# Substitutions in an antibody Fv modelled against a 4-vinyl reductase domain

The target is a 4-vinyl reductase (4VR) domain-containing protein from Gammaproteobacteria.

Target sequence: MKGAVFIAFNEMIESTAGIDTWEQLLQKVQPQSDGVYTSVESYPDEELFNLVQALSEISGIEVASLVEAFGRSLFKSLNDKYPQFTAQEETFFSFIKSIDGTIHKEVNKLYTNAHLPKIQCSNNNNDELLMLYNSPRKLCVLAEGLIAGAALHYKVDCTIEHQQCMHHGADECLILLRINSPQPPHGVANE

Starting Fv, with heavy (HC) and light (LC) chains each numbered sequentially: VH: QVQLVQSGAEVKKPGASVKVSCKASGYFSLVFDRHWVRQAPGQGLEWIGEFVNVINYTNYNEKFKSKATMTVDTSTNTAYMELSSLRSEDTAVYYCASRPRVLRRKPQSYWGQGTLVTVSS VL: DIQMTQSPSSLSASVGDRVTITCSASSSVTNVYWYQQKPGKAPKLLIYDTSKLQSGVPSRFSGSGSGTDYTFTISSLQPEDIATYYCQQQSRLGSTFGQGTKVEIK

All structures and outcomes here come from computational prediction and assessment of the interface, not from measurement.

## Round 1: HC Leu30→Ile + LC Arg92→Pro

HC Leu30, in CDR-H1, rests against target Ile61, and LC Arg92, in CDR-L3, against Leu152 (residues without a chain label are the target's). The modelled interface improves, and the variant becomes the parent sequence. HC Ile30 adds Ala17, while LC Pro92 extends along the Lys155–Asp157 loop. Broader nonpolar contact probably helps, though either substitution could be responsible.

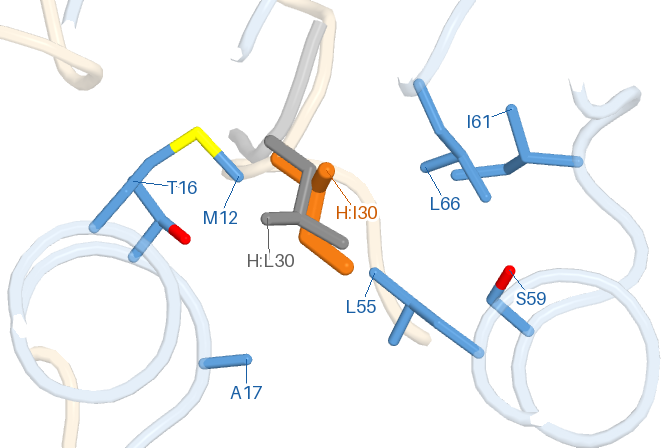
HC Leu30→Ile near Ala17 and Ile61, with the old side chain in gray, the new one in orange and target residues in blue. Each close-up shows one of several predicted models, with close polar atoms joined by dashes; the text counts only contacts that most of the models share.

## Round 2: HC Val31→Glu + HC Arg104→Gly

HC Val31 contacts Ile61, and HC Arg104, in CDR-H3, only grazes Glu62. The calculation strongly disfavors the pair. HC Glu31 still meets Ile61, and HC Gly104 has no lasting partner. A carboxylate beside a hydrophobic residue may be costly, as may the added loop flexibility of glycine.

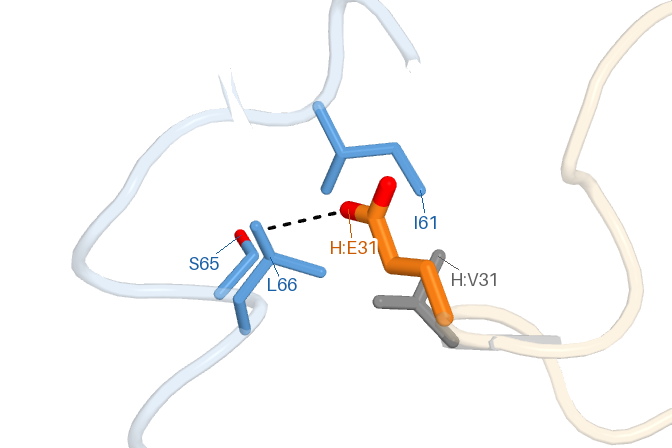
HC Val31→Glu beside Ile61, Ser65 and Leu66.

## Round 3: HC Val31→Phe + HC Leu103→Ile

In the parent, HC Val31 lies against Ile61 and HC Leu103 brushes Ser65. This variant underperforms badly in silico. HC Phe31 trades Ile61 for Met12, Leu66 and Ala69, HC Ile103 reaches Ile160, and neighboring CDR-H1 contacts rearrange. The new contacts look suitable and do not explain the loss, although the ring may be too bulky.

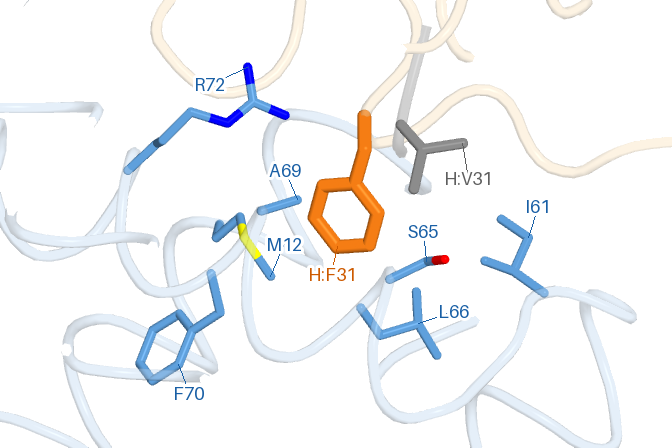
HC Val31→Phe among Met12, Ile61, Leu66 and Ala69.

## Round 4: HC Ile55→Lys + HC Leu103→Ile

HC Ile55, in CDR-H2, leans on Lys76, while HC Leu103 has only its slight contact with Ser65. The modelled interface deteriorates sharply. HC Lys55 stays against Lys76, HC Ile103 meets Ala148 and Ile160, and HC Val54 loses its backbone hydrogen bond to Ser73. Repulsion between the lysines is a plausible cause.

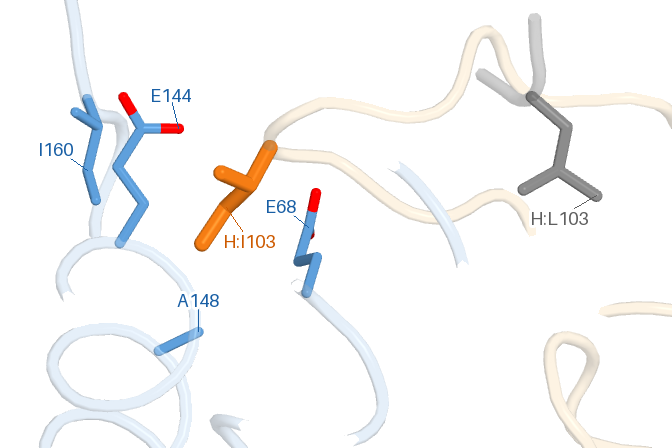
HC Leu103→Ile near Ala148 and Ile160, with the old binder laid onto the new pose.

## Round 5: HC Tyr27→His + LC Thr30→Asp + LC Pro92→Leu

HC Tyr27 touches Ile58 and Ser59. LC Thr30, in CDR-L1, hydrogen-bonds to Asp157 and Asn180, and LC Pro92 covers Leu152 and the adjoining loop. By the score, the variant is far inferior. Its placement is too uncertain to assign contacts, though an aspartate facing Asp157 would be expected to repel it.

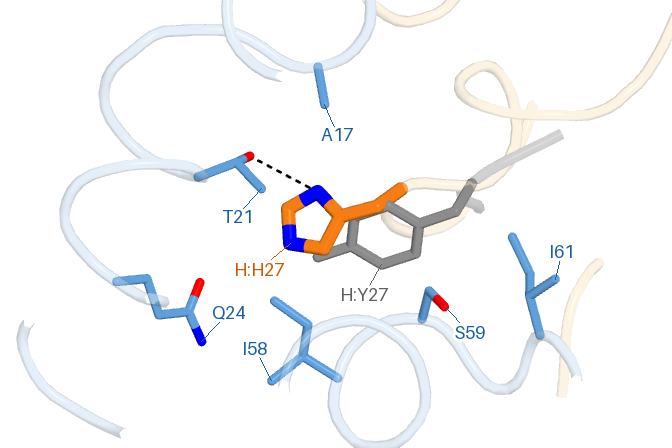
HC Tyr27→His with Ile58, Ser59 and Ile61.

## Round 6: HC Ile30→Glu + HC Asp33→Asn

HC Ile30 sits against Ala17 and Ile61, and HC Asp33 forms a salt bridge with Arg72. Together the substitutions are predicted to destabilize the complex severely, and no reliable binding geometry emerges. Placing charge on a nonpolar patch and removing an ion pair could each contribute.

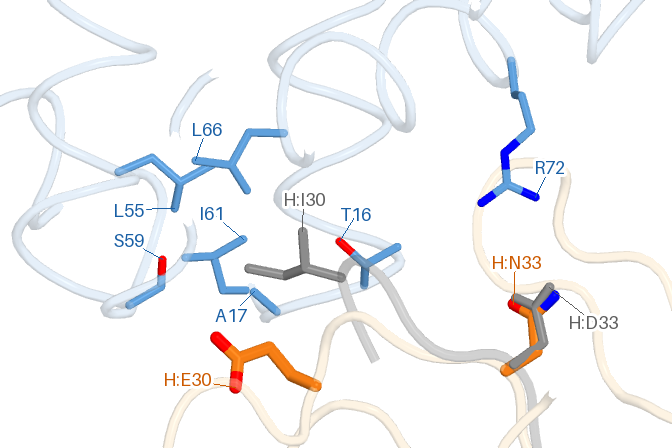
HC Ile30→Glu + HC Asp33→Asn near Ala17, Ile61 and Arg72, with the variant laid onto the earlier design's pose.

## Round 7: HC Ile55→Lys + LC Pro92→Gln

HC Ile55 contacts Lys76, and LC Pro92 spans Leu152 and Lys155–Asp157. The variant heavily underperforms the parent in silico. HC Lys55 gains a hydrogen bond to Ser77, and LC Gln92 keeps proline's partners while bonding to Asp157 through its backbone. However, the bonds from HC Val54 to Ser73 and from LC Thr30 to Asp157 disappear. Like charges again adjoin at Lys76, and proline's rigidity may also be missed.

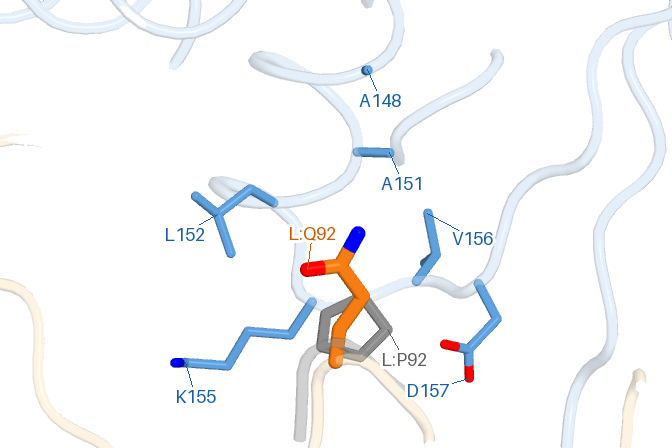
LC Pro92→Gln against Leu152, Lys155, Val156 and Asp157.

## Round 8: HC Ile55→Met + HC Tyr57→Thr

HC Ile55 lies along Lys76, and HC Tyr57 skims Lys155. The calculation favors this pair, which enters the parent sequence. HC Met55 retains Lys76 and reaches Gly149, Leu152 and His153, while HC Thr57 makes no consistent contact. A long, flexible, uncharged side chain probably suits the space between these helical segments, although its effect is not isolated.

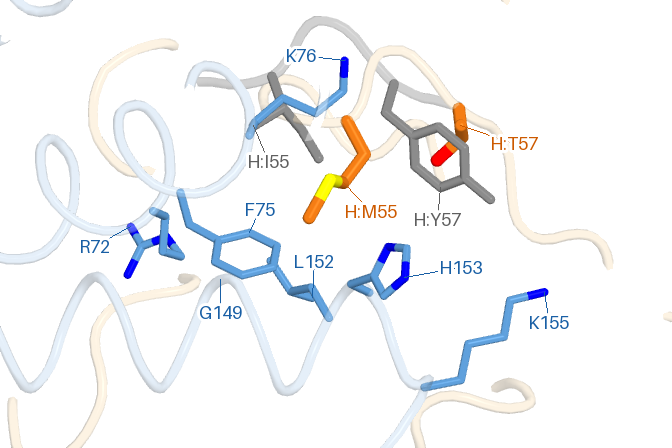
HC Ile55→Met + HC Tyr57→Thr with Lys76, Gly149, Leu152, His153 and Lys155.

## Round 9: HC Ile30→Met + LC Ser28→Phe

HC Ile30 now contacts Ala17 and Leu55, and LC Ser28 hydrogen-bonds to Asn180. The modelled interface deteriorates. HC Met30 nestles among Met12, Thr16, Leu55 and Leu66, but LC Phe28 only grazes Ser181 and Gln183. Exchanging a hydrogen bond for a poorly engaged ring may outweigh any benefit from methionine.

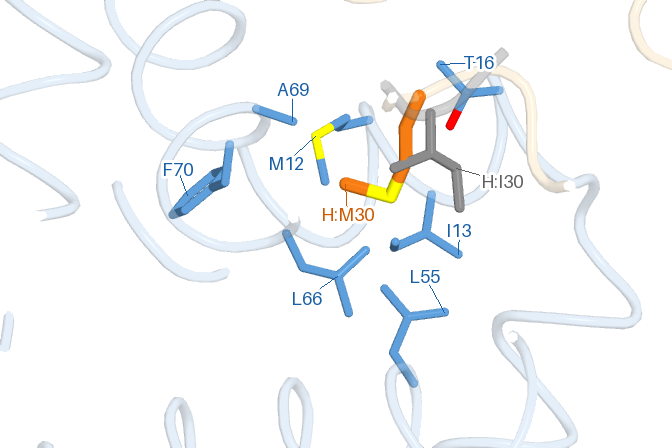
HC Ile30→Met among Met12, Thr16, Leu55 and Leu66.

## Round 10: HC Ser29→Asn + HC Leu103→Ile + LC Gln90→Asp

HC Ser29 touches Thr16, HC Leu103 contacts Glu68 and bonds to it through the backbone, and LC Gln90 brushes Asp157. The score is essentially unchanged, so the parent is kept. HC Asn29 retains Thr16, HC Ile103 shifts to Ala148 and Ile160, and LC Asp90 has no stable partner. Isoleucine seems tolerable at HC 103, which points to its companion substitutions in rounds 3 and 4.

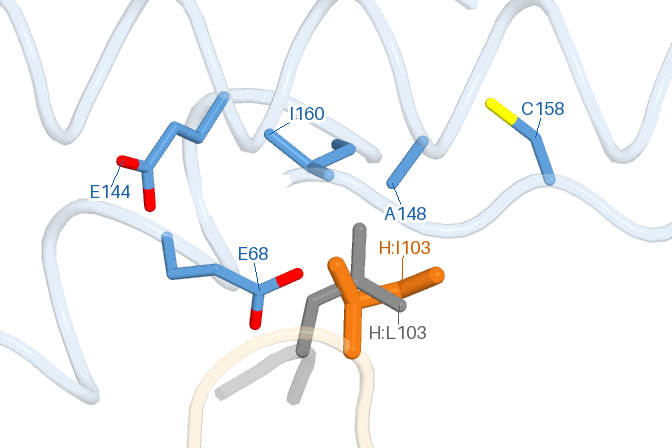
HC Leu103→Ile with Glu68, Ala148 and Ile160.

## Round 11: HC Ile30→Leu + HC Val54→Gly

HC Ile30 meets Ala17 and Leu55, while HC Val54 rests on Arg72 and Ser73. The result is inferior by the score. HC Leu30 adds Ile61 and Leu66, but HC Gly54 keeps only marginal contact with the helix. The lost valine side chain is the likelier cause, though leucine may share the cost.

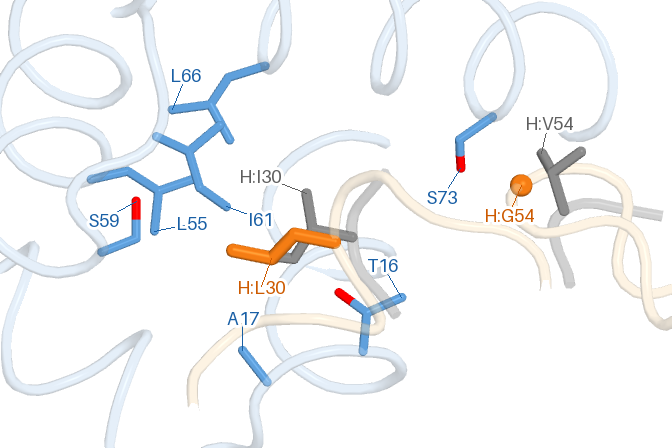
HC Ile30→Leu + HC Val54→Gly near Ala17, Leu55, Leu66 and Ser73.

## Round 12: HC Val52→Ile + HC Pro100→Leu

Neither HC Val52, in CDR-H2, nor HC Pro100, in CDR-H3, contacts the target consistently. The pair is predicted to stabilize the complex and is carried forward. HC Ile52 reaches Leu152, so its extra carbon plausibly closes a hydrophobic gap. HC Leu100 still has no regular partner, and any contribution is presumably indirect.

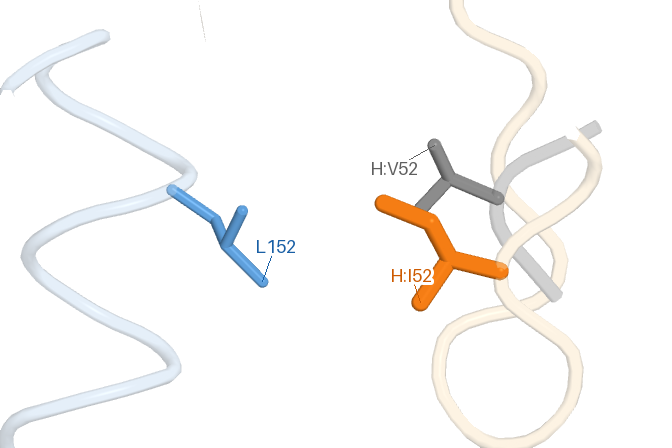
HC Val52→Ile beside Leu152.

## Round 13: HC Val31→Phe + HC Met55→Glu + HC Val102→Ser

HC Val31 touches Ile61, HC Met55 spans Arg72, Lys76, Gly149 and Leu152, and HC Val102 meets Ser65. The combination is strongly disfavored by the calculation. HC Phe31 contacts a wider nonpolar patch and HC Ser102 bonds to Glu68, but HC Glu55 loses Lys76 and Gly149 and forms no salt bridge. With the lysine variants, this suggests that HC 55 prefers to be uncharged, although phenylalanine at HC 31 is also suspect.

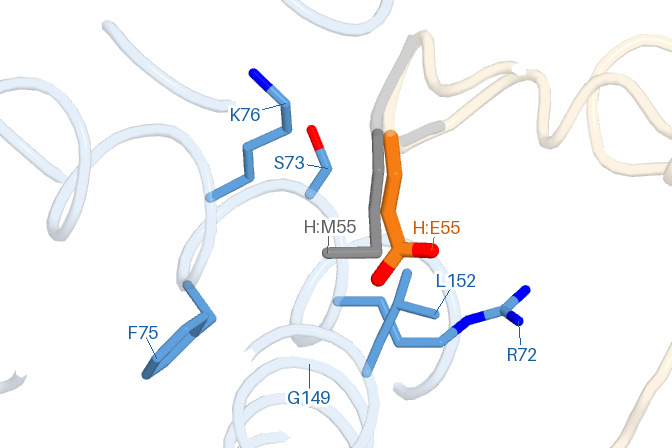
HC Met55→Glu among Arg72, Lys76, Gly149 and Leu152.

## Round 14: HC Phe28→Leu + HC Val102→Ile + LC Ser91→Ala

HC Phe28 covers Ala17, Thr21 and Ser59, HC Val102 touches Ser65, and LC Ser91 adjoins Asp157. In silico the variant performs about as well as the parent, which remains in place. HC Leu28 keeps only Ser59, HC Ile102 adds Glu68, and LC Ala91 loosens its contact with Asp157. Small gains and losses may cancel.

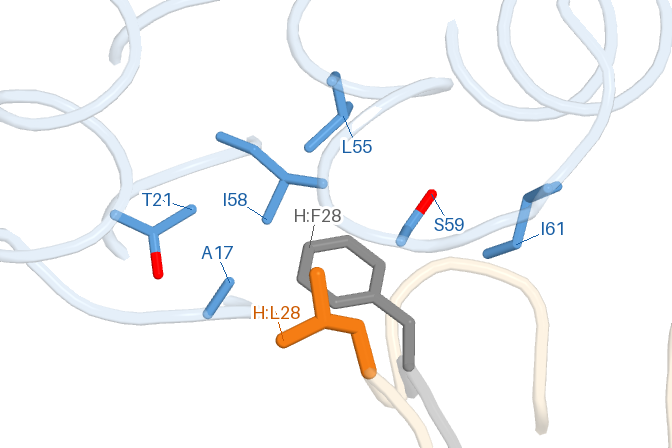
HC Phe28→Leu near Ala17, Thr21 and Ser59.

## Round 15: HC Ile30→Met + HC Arg104→His + LC Thr30→Ser

In this parent, HC Ile30 contacts Leu55, HC Arg104 forms a salt bridge with Glu144, and LC Thr30 touches Thr159 and bonds to Asp157 and Asn180. The variant is superior by the score and becomes the parent sequence. HC Met30 lies against Met12, Ile13, Thr16 and Ala17. HC His104 hydrogen-bonds to Glu144 and the Ile160 backbone, while LC Ser30 keeps threonine's bonds and adds a backbone bond to Asp157. Each could help, and methionine's presence here casts further suspicion on LC Phe28 in round 9.

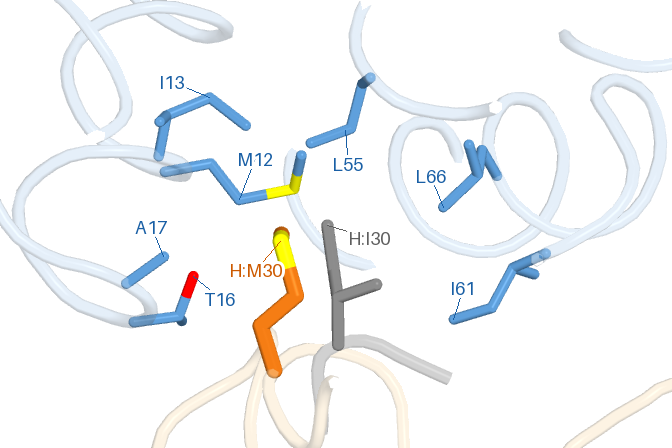
HC Ile30→Met beside Met12, Ile13, Thr16 and Ala17.

## Round 16: HC His104→Asp + LC Ser27→Asp + LC Ser30→Glu

HC His104 bonds to Glu144 and Ile160, LC Ser27 grazes Pro182, and LC Ser30 bonds to Asp157 and Asn180. The modelled interface deteriorates greatly. HC Asp104 disengages, LC Asp27 merely brushes Gln183, and LC Glu30 keeps a bond to Asn180 but lies against Asp157 without bonding to it. The acids at HC 104 and LC 30 are probably repelled by the target's own carboxylates.

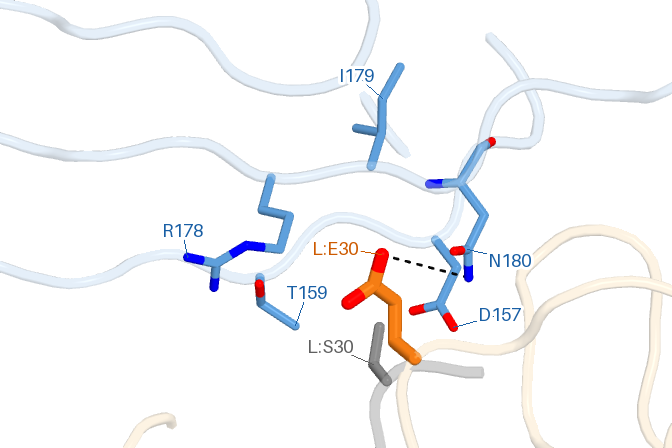
LC Ser30→Glu with Asp157, Thr159 and Asn180.

## The final design

The best design comes from round 15 and retains substitutions from rounds 1, 8 and 12. It far outperforms the starting Fv in silico, and its interface is predicted with confidence.

Final sequence: VH: QVQLVQSGAEVKKPGASVKVSCKASGYFSMVFDRHWVRQAPGQGLEWIGEFINVMNTTNYNEKFKSKATMTVDTSTNTAYMELSSLRSEDTAVYYCASRLRVLHRKPQSYWGQGTLVTVSS VL: DIQMTQSPSSLSASVGDRVTITCSASSSVSNVYWYQQKPGKAPKLLIYDTSKLQSGVPSRFSGSGSGTDYTFTISSLQPEDIATYYCQQQSPLGSTFGQGTKVEIK

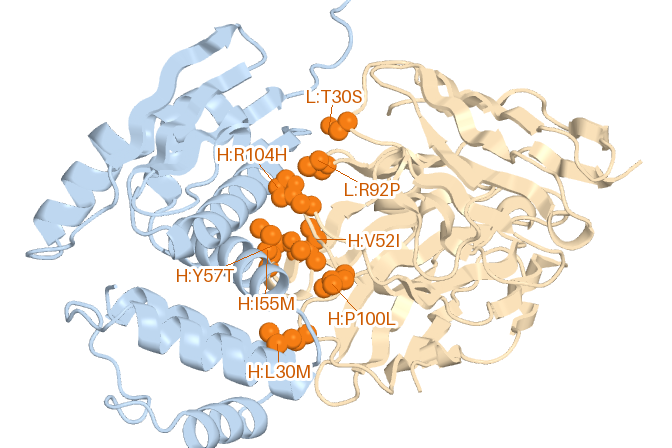
The final complex, with the target in pale blue, the binder in pale orange and side chains that differ from the start as orange spheres.

## What the predictions favor

Because substitutions are always tested together, these preferences are inferences. On the patch around Met12, Ala17, Ile61 and Leu66, the predictions favor nonpolar CDR-H1 residues: phenylalanine or possibly leucine at HC 28, methionine or isoleucine at HC 30, and a compact valine at HC 31. Across Arg72, Ser73, Lys76 and Leu152, they favor uncharged side chains of sufficient reach, namely HC Ile52, HC Val54 and HC Met55.

In CDR-H3, leucine or isoleucine at HC 103 suits Ala148 and Ile160, and a hydrogen-bond donor such as HC His104 suits Glu144. HC Arg101 bonds to Arg72 through its backbone despite their like charges, and HC Arg105 pairs with Glu68, though neither position is varied. The light chain is best served by small hydroxyl residues at LC 28 and LC 30, facing Asn180 and Asp157, and by LC Pro92 against Leu152 and the following loop.

The calculations argue against acids at HC 30, HC 31, HC 104 and LC 30, either charge at HC 55, phenylalanine at HC 31 or LC 28, and glycine at HC 54 or HC 104. They also give no support to replacing LC Pro92 or HC Asp33.